The target here is an ArpU family phage packaging/lysis transcriptional regulator from Listeria, and the sequence may be only one domain of it. The binder is a nanobody, a single antibody domain that usually grips its partner with three loops, CDR1 to CDR3. Residues are numbered sequentially along each chain shown, not by an antibody scheme.

Target sequence: MEQLLPNVADIQYMPTVRAFKRLIESYQLQRKYEKFDKWPAVLSDYQLADDGCDPFGLGRTINQLDPLFREIIIKSFFYKKQDIAVMYDLPYEIAQFKRLKKKAVIEVAALLEIVVLKQA

Starting binder sequence: EVQLVESGGGLVQPGGSLRLSCTASGMDIDDQDVGWYRQAPGNQRELAATIIIGDKKFYADSVKGRFTISRDKNTVYLQMNSLKPEDTAVYYCHLIAWISDTEFNEYWGQGTQVTVSS

In silico complex, binder last:
């Protein structure tokens, strides 16, 4: 019987990050062809504005995350800041930050249904 | 030299169906992003459907439930059902060929005309 929701132990994290990075690039590319900025305006608590172009539902999916996860995702994957730069305004040490970033990526990837699972 | 060749366009009445095909040559498109964009006169080019990593499929809201994208070997298909005049456009096959996580090349077909008219 096939599982509907992936167990964290069944997830290949690095392939999932690669899928998410590629989706981000495709999102920005489609926005470019439709004459939008690379990403929508970033509002308070790192909500992405609804400007009428939301390829793959990525923006509305990011808005479902907790504000901390939204901040981590936007700074890491839209602004493409290195971890040390993202951490500058956050009260976490590197190990804690990497765990939070991993959780944020897994949550958004699960909502988008792009998580890469280990082979059965 | 990567080439994408579309076929299957044509003239059809409202409510009709068409099946577009796009065959890639010059590279294997396994694990690449493939899809269909369309452009009506006077409009920007817009995504109609795409297949990304993990065979995940996405559709524009305007075509959901009516269009189905699929892939078999190096050929990408777009089954278009319940066609409307608003679907009239040139349809372009699109390939994103990944070099790394953030670097890629784009390839486009020459386009195939779909006209939905009484």
């Amino acid at each position: 019987m096939e599982q509907l929701l992936p167990n964290v132990a069944d997830i290949q994290y690095m392939p999932t990050v690669r899928a998410f990075k590629r989706l981000i690039e495709s999102y920005q590319l489609q926005r470019k062809y439709e004459k939008f900025d690379k990403w929508p305006a970033v509002l308070s608590d790192y909500q992405l504005a609804d400007d009428g172009c939301d390829p793959f539902g990525l923006g509305r999916t990011i808005n479902q995350l907790d504000p901390l996860f939204r901040e981590i995702i936007i700074k890491s994957f839209f602004y493409k800041k290195q971890d040390i730069a993202v951490m500058y305004d956050l009260p976490y040490e590197i190990a804690q930050f990497k765990r939070l970033k991993k959780k944020a990526v897994i949550e958004v990837a699960a909502l988008l249904e792009i998580v890469v699972l280990k082979q059965a | 030299e990567v080439q994408l060749v579309e076929s299957g366009g044509g003239l059809v009445q409202p409510g009709g169906s068409l099946r577009l095909s796009c065959t890639a040559s010059g590279m294997d498109i396994d694990d690449q992003d493939v899809g269909w964009y369309r452009q009506a006169p006077g409009n920007q080019r817009e995504l109609a459907a795409t297949i990304i990593i993990g065979d995940k499929k996405f559709y524009a809201d305007s075509v959901k439930g009516r269009f189905t994208i699929s892939r078999d070997k190096n050929t990408v298909y777009l089954q278009m059902n319940s066609l409307k005049p608003e679907d009239t456009a040139v349809y372009y096959c699109h390939l994103i060929a990944w070099i790394s996580d953030t670097e890629f090349n784009e390839y486009w077909g020459q386009g195939t005309q779909v006209t939905v008219s009484s």

In the starting design, CDR3 lies along target helices. The binder's Trp98 rests against the target's Arg22 and Glu25, its Asp101 forms a salt bridge with the target's Lys21, and its Ile96 and Phe104 meet the target's Leu29. CDR2 covers a greasier area: Ile52 touches the target's Leu23, Ile53 its Ala19 and Phe58 its Phe56, while Lys56 pairs with the target's Glu113. Framework residues Tyr37 and Trp108 flank the target's Tyr33. Structures and verdicts alike are computed, not measured. Each design below modifies the incumbent, the best design so far.

The first design makes two swaps, Gly54 to Ile in CDR2 and Ser100 to Glu in CDR3. Together they bring a predicted gain, and the design becomes the incumbent. Gly54 has no steady target contact, whereas Ile54 lightly touches the target's Ile114, Val115 and Val116, a good match for a greasy side chain. Ser100 only grazes the target's Arg22; Glu100 hydrogen-bonds to it through its backbone. The gain can't be divided between the swaps.

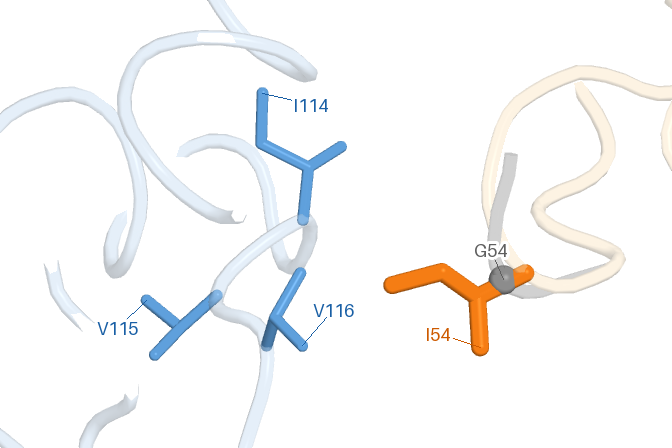
Close-up of Gly54 to Ile, with the old side chain gray, the new one orange and the target's Ile114, Val115 and Val116 blue. These views use one predicted model apiece and draw its polar contacts as dashes; the discussion ignores those that don't recur across predictions.

The next design carries one CDR2 swap, Ile53 to Trp. It is predicted to be helpful and is the new incumbent. Ile53 sits against the target's Ala19 and Leu23; Trp53 gives up Leu23 but covers Arg18, Ala19 and Arg22. A likely reason is that a broad aromatic ring suits the long arginine side chains. Nearby, the binder's Asp101 also gains a salt bridge with the target's Arg18.

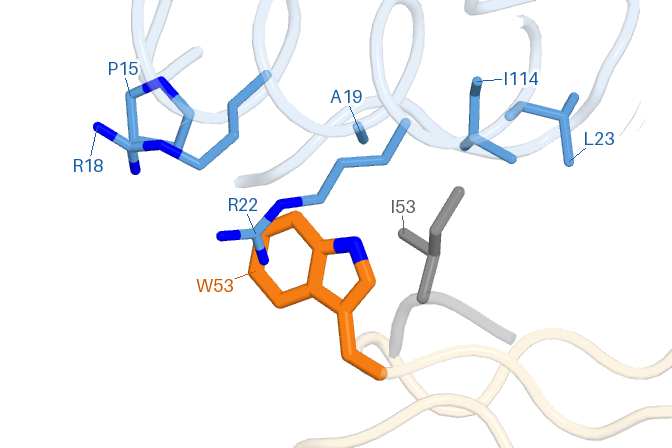
Close-up of Ile53 to Trp, with the target's Pro15, Arg18, Ala19, Arg22, Leu23 and Ile114.

In CDR3, the swap is now Asp101 to Gly. Predicted affinity falls, so the incumbent stays. Asp101 forms salt bridges with the target's Arg18 and Lys21, and its backbone hydrogen-bonds to Arg22. Gly101 keeps the backbone bond but has no side chain to carry a negative charge, which probably accounts for the loss. The neighboring Glu100 also loses its backbone bond to Arg22.

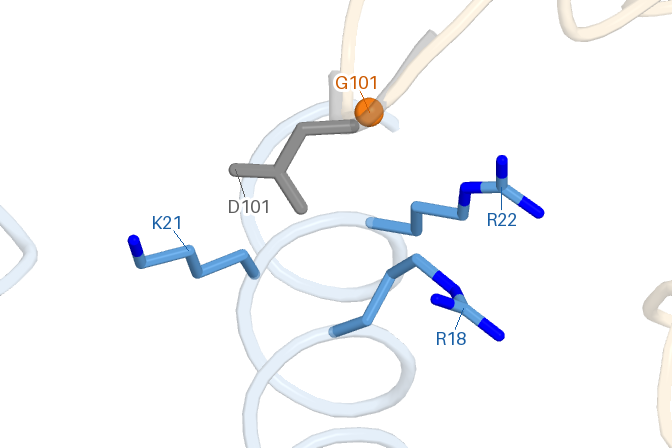
Close-up of Asp101 to Gly, with the target's Arg18, Lys21 and Arg22.

Back in CDR2, the swap is Ile54 to Leu. It is disfavored by the calculation, and the incumbent is unchanged. Ile54 lies against the target's Ile114, and Leu54 reaches both Ile114 and Val116, so its own contacts look no poorer. The binder's Lys56 does lose its contact with Ile114, but the contacts don't clearly explain why so similar a side chain does worse.

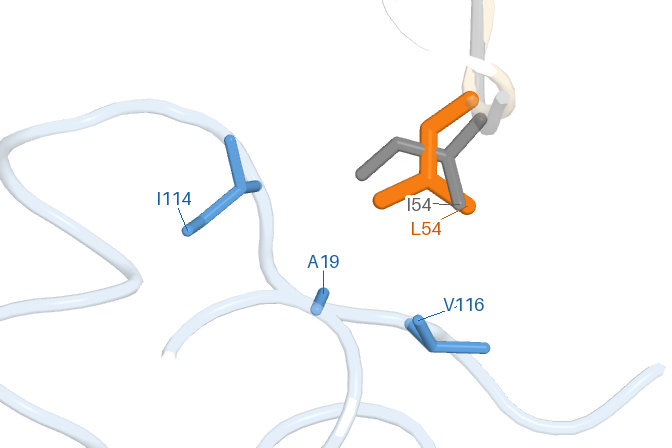
Close-up of Ile54 to Leu, with the target's Ala19, Ile114 and Val116.

The following design makes the swap Glu106 to Val, near the end of CDR3. This gives a predicted gain, and Val106 is carried forward. Glu106 touches the target's Leu29 and hydrogen-bonds to its Tyr33; Val106 only brushes both. The compensation comes from elsewhere in the binder: His94 now contacts and hydrogen-bonds to Tyr33, and Ile96 reaches the target's Ser26. Perhaps an uncharged side chain is simply easier to accommodate beside Leu29.

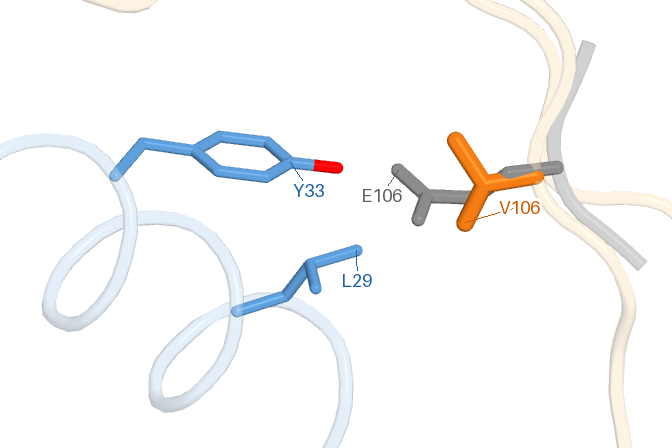
Close-up of Glu106 to Val, with the target's Leu29 and Tyr33.

Two swaps come together next: Phe58 to Ser in CDR2 and Phe104 to Trp in CDR3. The predicted loss is large, and the incumbent stays. Phe58 fills a greasy area formed by the target's Leu23, Phe56 and Ile114, while Phe104 lies against Glu25. The model settles on no trustworthy arrangement for the new pair, so their contacts can't be read. Small, polar Ser58 is a plausible culprit, but the swaps aren't separated.

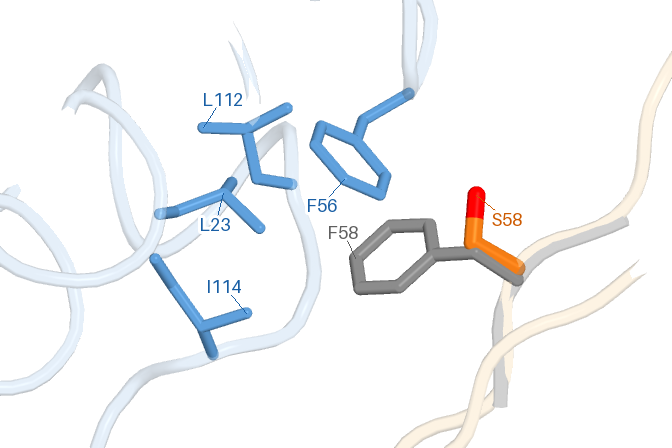
Close-up of Phe58 to Ser, the variant laid onto the earlier design's pose, with the target's Leu23, Phe56, Leu112 and Ile114.

Position 100 in CDR3 is revisited with the swap Glu100 to Tyr. The calculation sees it as harmless, with no real change, and the incumbent is kept. Glu100 hydrogen-bonds to the target's Arg22 through its backbone, and so does Tyr100. That probably explains the tolerance: the side chain can change while the bond remains. The binder's Ile96 does lose its contact with Ser26.

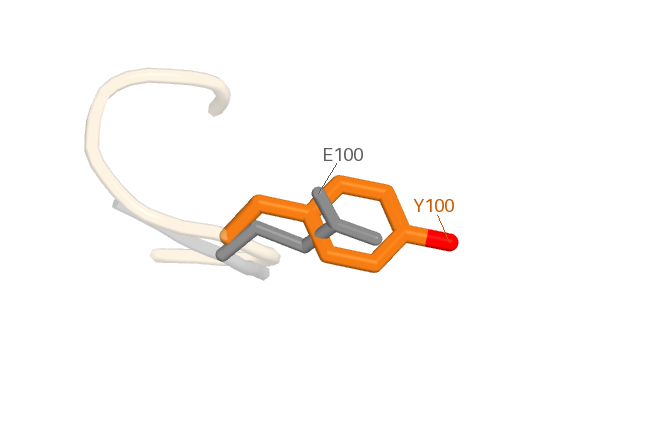
Close-up of Glu100 to Tyr, with no target residue close enough to be drawn.

Now neighboring CDR3 residues change together, Glu100 to Asp and Asp101 to His. The pair is predicted to be very harmful, and the incumbent stands. Both backbones still hydrogen-bond to the target's Arg22. What disappears is Asp101's pair of salt bridges with Arg18 and Lys21; His101 merely touches Arg18. Losing the negative charge at 101 is the likelier cause, though Asp100 could contribute.

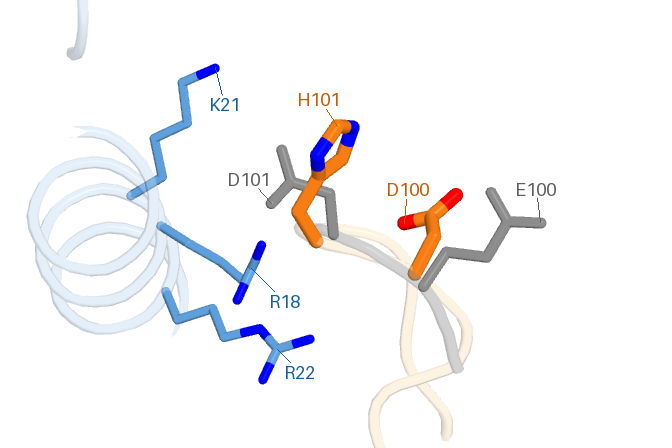
Close-up of Asp101 to His and Glu100 to Asp, with the target's Arg18, Lys21 and Arg22.

The next design swaps Trp98 to Lys, also in CDR3. Predicted affinity falls sharply, leaving the incumbent in place. Trp98 spreads over the target's Arg22 and Glu25. Lys98 still touches Arg22, but now sets one positive charge near another and loses Glu25. Several new contacts appear elsewhere, including a hydrogen bond from the binder's Asp33 to the target's Ser26, yet they don't make up for it. Like-charge repulsion and the missing aromatic surface are the probable reasons.

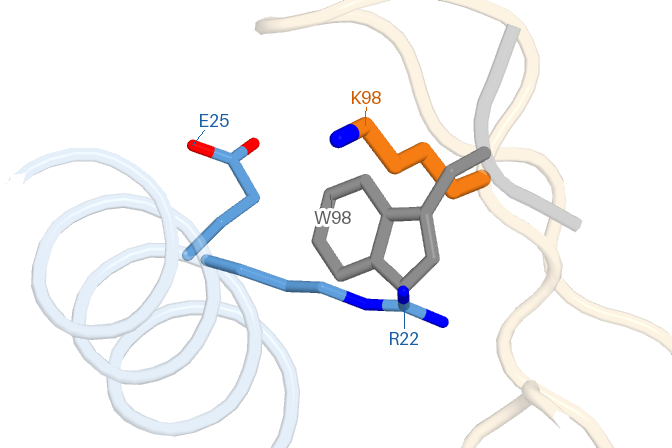
Close-up of Trp98 to Lys, with the target's Arg22 and Glu25.

In CDR2 the swap is Ile54 to Phe. It is strongly disfavored by the calculation, so Ile54 remains in the incumbent. Ile54 now touches the target's Ile114 and Val116; Phe54 keeps Ile114, shifts to Ala19 and loses Val116. Lys56 also loses some of its contact with the target's Glu113. Greasiness alone evidently isn't enough here, and the bulkier ring may fit poorly.

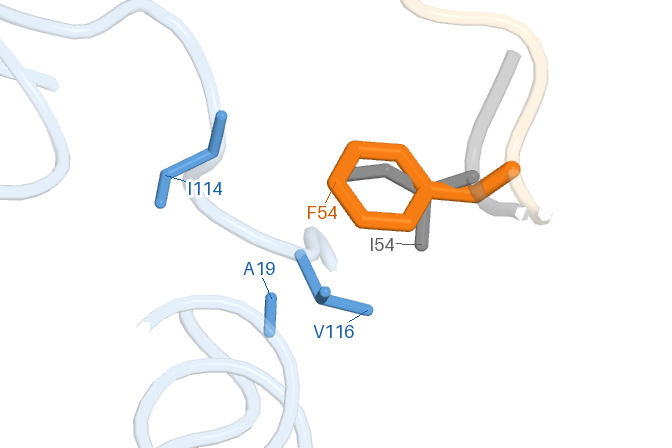
Close-up of Ile54 to Phe, with the target's Ala19, Ile114 and Val116.

Position 101 returns with the swap Asp101 to Leu. The result is a predicted loss, and the incumbent doesn't change. Leu101 keeps the backbone hydrogen bond to the target's Arg22 and lies against Arg18, but it can't form the salt bridges that Asp101 makes with Arg18 and Lys21. As with Gly101, the missing negative charge is the simplest explanation.

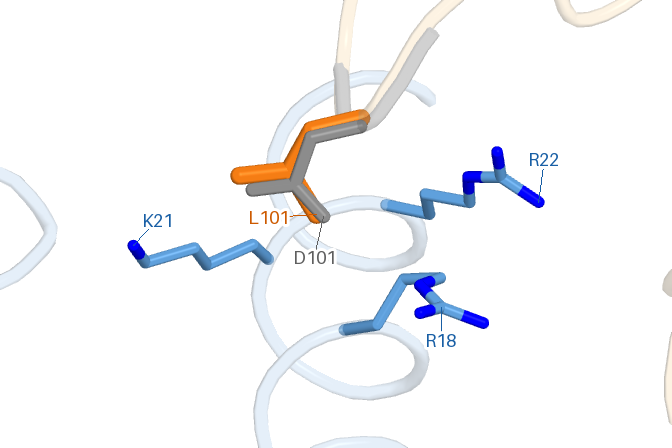
Close-up of Asp101 to Leu, with the target's Arg18, Lys21 and Arg22.

Another CDR2 swap follows, Lys56 to Leu. Here the predicted loss is large, and the incumbent holds. Lys56 pairs its positive charge with the target's negative Glu113, while Leu56 loses that partner and only grazes Leu112. The effect spreads, as the binder's Asp101 loses its salt bridge with Lys21. Loss of the charge pair is the likely starting point.

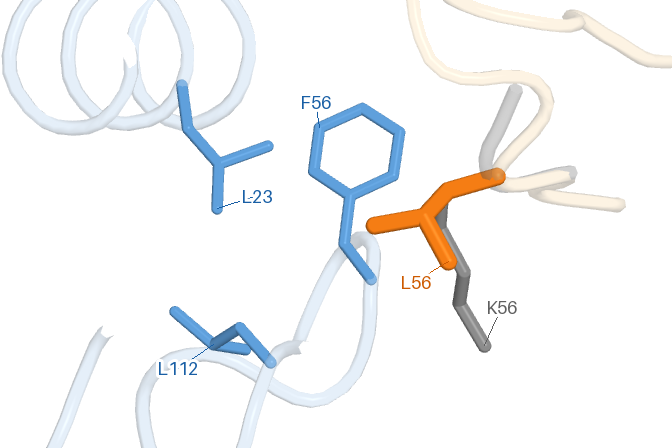
Close-up of Lys56 to Leu, the old binder laid onto the new pose, with the target's Leu23, Phe56 and Leu112.

The next design combines Phe58 to Asn in CDR2 with Thr102 to His in CDR3. It is predicted to be far weaker, and the incumbent remains. Phe58 sits among the target's Leu23, Phe56 and Ile114, and Thr102 touches Lys21 and Glu25. The new side chains have no reliably modelled placement. Polar Asn58 is a poor match for greasy neighbors, but His102's share is unknown.

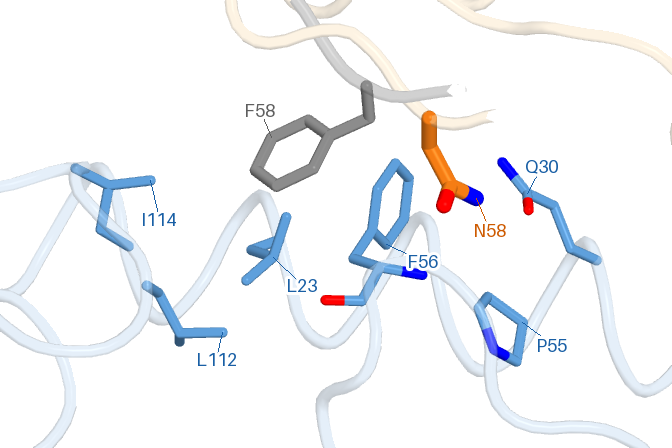
Close-up of Phe58 to Asn, with the target's Leu23, Gln30, Pro55, Phe56, Leu112 and Ile114.

At CDR3 position 104, the swap is Phe104 to Tyr. Predicted affinity stays about level, and the incumbent is retained. Phe104 rests against the target's Glu25, whereas Tyr104 turns up against Leu29. The binder's Ile96 loses Ser26, apparently at little cost. Tyrosine keeps the aromatic ring, which may be why the change is tolerated.

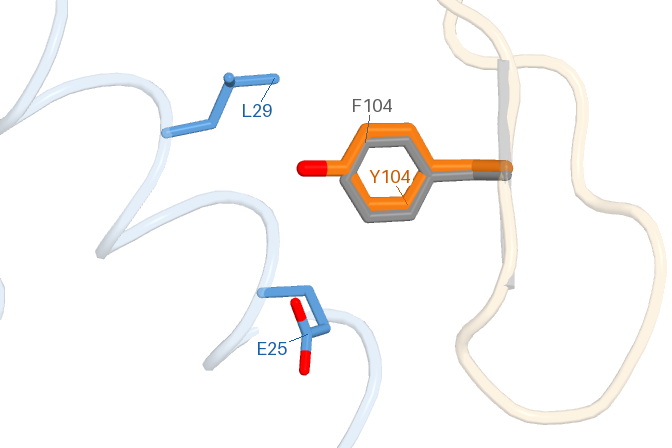
Close-up of Phe104 to Tyr, with the target's Glu25 and Leu29.

Two CDR2 residues change in the following design, Lys56 to Pro and Phe58 to Gly. The calculation predicts a large loss, so neither is kept. Lys56 provides the salt bridge with the target's Glu113, and Phe58 covers Leu23, Phe56 and Ile114. The replacements offer neither the charge nor the ring, and the model finds no dependable placement for them. The two effects can't be told apart.

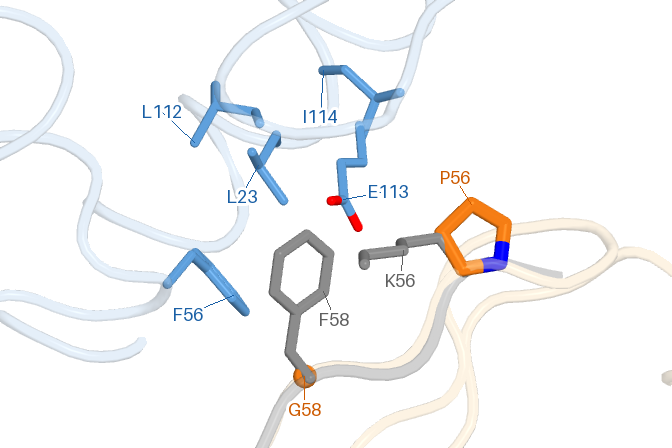
Close-up of Lys56 to Pro and Phe58 to Gly, the variant laid onto the earlier design's pose, with the target's Leu23, Phe56, Leu112, Glu113 and Ile114.

Phe58 to Leu then comes as a single swap. It is predicted to be harmful, though not drastically, and the incumbent stays. Leu58 still touches the target's Phe56 but loses Leu23 and Ile114, and the binder's Lys56 loses its salt bridge with Glu113. Leucine is greasy enough for this area; lacking phenylalanine's larger ring, it probably covers too little of it.

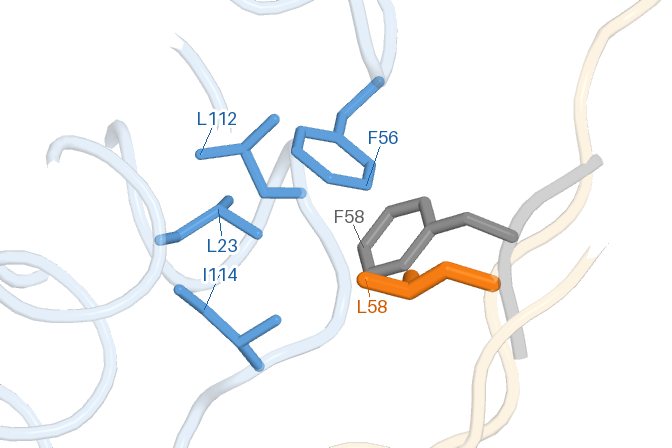
Close-up of Phe58 to Leu, with the target's Leu23, Phe56, Leu112 and Ile114.

The same CDR2 pair changes again, Lys56 to His and Phe58 to Trp. The design takes a large predicted loss, and the incumbent is unaltered. No confident arrangement emerges for either new side chain. Trp58 is aromatic but larger than Phe58, and His56 is a less dependable positive partner for the target's Glu113. Either could be at fault.

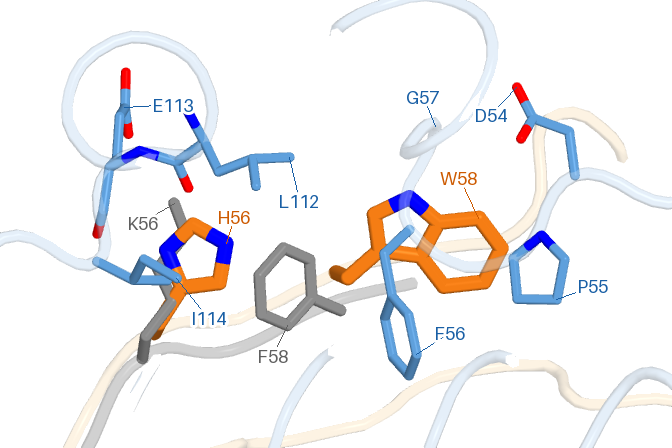
Close-up of Lys56 to His and Phe58 to Trp, with the target's Asp54, Pro55, Phe56, Gly57, Leu112, Glu113 and Ile114.

Next, Ile54 to Leu in CDR2 is paired with Trp98 to Phe in CDR3. Together they are strongly disfavored by the calculation, and the incumbent stays. Oddly, both new residues touch the same target residues as the old ones: Ile114 and Val116 for position 54, Arg22 and Glu25 for position 98. The visible damage is next door, where Asp101 loses its salt bridge with Arg18 and the backbone bonds from 100 and 101 to Arg22 vanish. Phenylalanine's smaller aromatic surface may matter, but this pair doesn't isolate it.

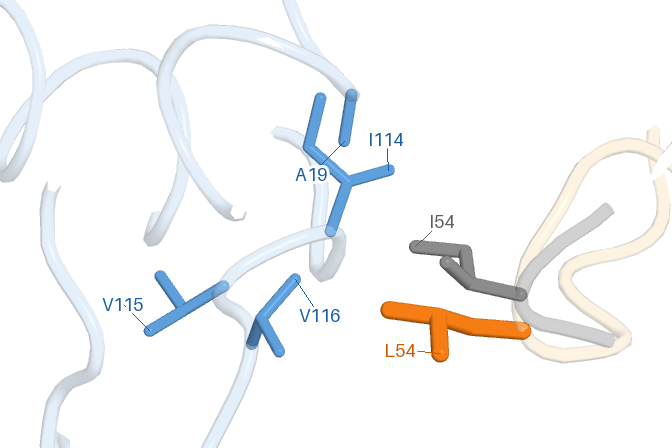
Close-up of Ile54 to Leu, with the target's Ala19, Ile114, Val115 and Val116.

Phe104 to Ile is the swap in the next design. Predicted affinity falls steeply, and the incumbent is kept. Ile104 loses the target's Glu25 and barely meets Leu29. Around it, Thr102 loses contact with Lys21, and Asp101 loses its backbone bond to Arg22. Since Tyr104 is tolerated, the missing aromatic ring is a reasonable explanation.

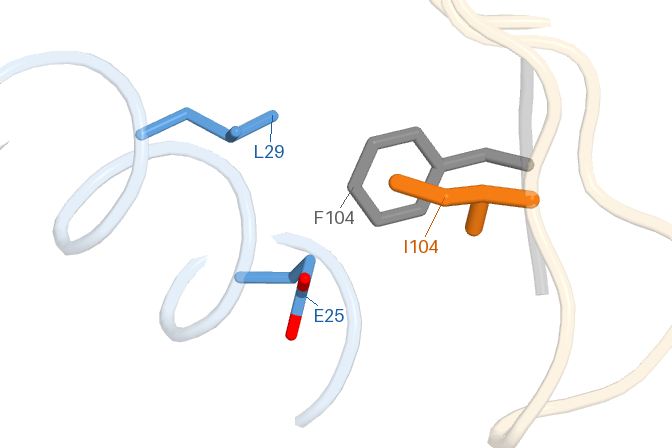
Close-up of Phe104 to Ile, with the target's Glu25 and Leu29.

The best design overall is therefore the one with Ile54, Glu100, Trp53 and Val106, a large predicted improvement over the start.

Final binder sequence: EVQLVESGGGLVQPGGSLRLSCTASGMDIDDQDVGWYRQAPGNQRELAATIIWIDKKFYADSVKGRFTISRDKNTVYLQMNSLKPEDTAVYYCHLIAWIEDTEFNVYWGQGTQVTVSS

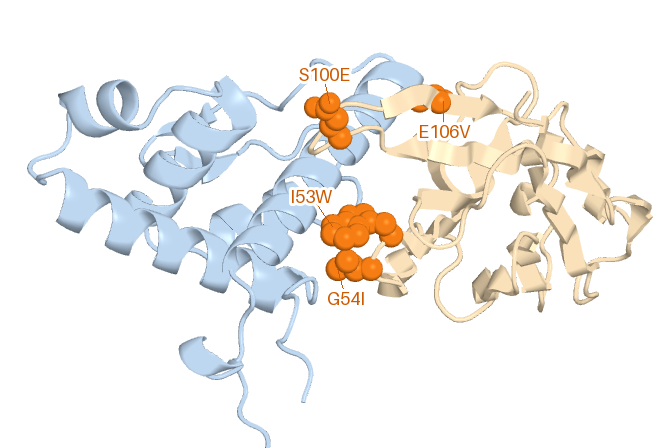
The whole final complex, with the target pale blue, the binder pale orange and the side chains that differ from the start shown as orange spheres.

What this target wants, as far as the predictions go, is a binder that matches two kinds of surface. Against its basic helix, position 101 favors a negative charge facing Arg18 and Lys21; glycine and leucine both cost predicted affinity there. Broad aromatics suit the same area: Trp53 over Arg18 and Arg22, and Trp98 over Arg22 and Glu25, where lysine is a poor choice. Position 100 contributes mainly through its backbone, so its side chain has some freedom.

Against the greasy area around Leu23, Phe56 and Ile114, position 58 favors phenylalanine. Leucine falls short, and the polar, tiny or larger replacements all appear in much weaker designs, though always alongside another swap. Position 54 favors isoleucine over leucine or phenylalanine, and position 56 needs a positive charge for Glu113. Position 104 favors an aromatic ring, either phenylalanine or tyrosine, while position 106 does better with valine than glutamate, leaving His94 to engage Tyr33.

The predictions thus favor keeping these charge pairs and aromatic surfaces intact, and avoiding positive charge beside Arg22 or polar groups in the greasy area. Tyr37, Leu47 and Trp108 also line the modelled interface, but no swap tests them.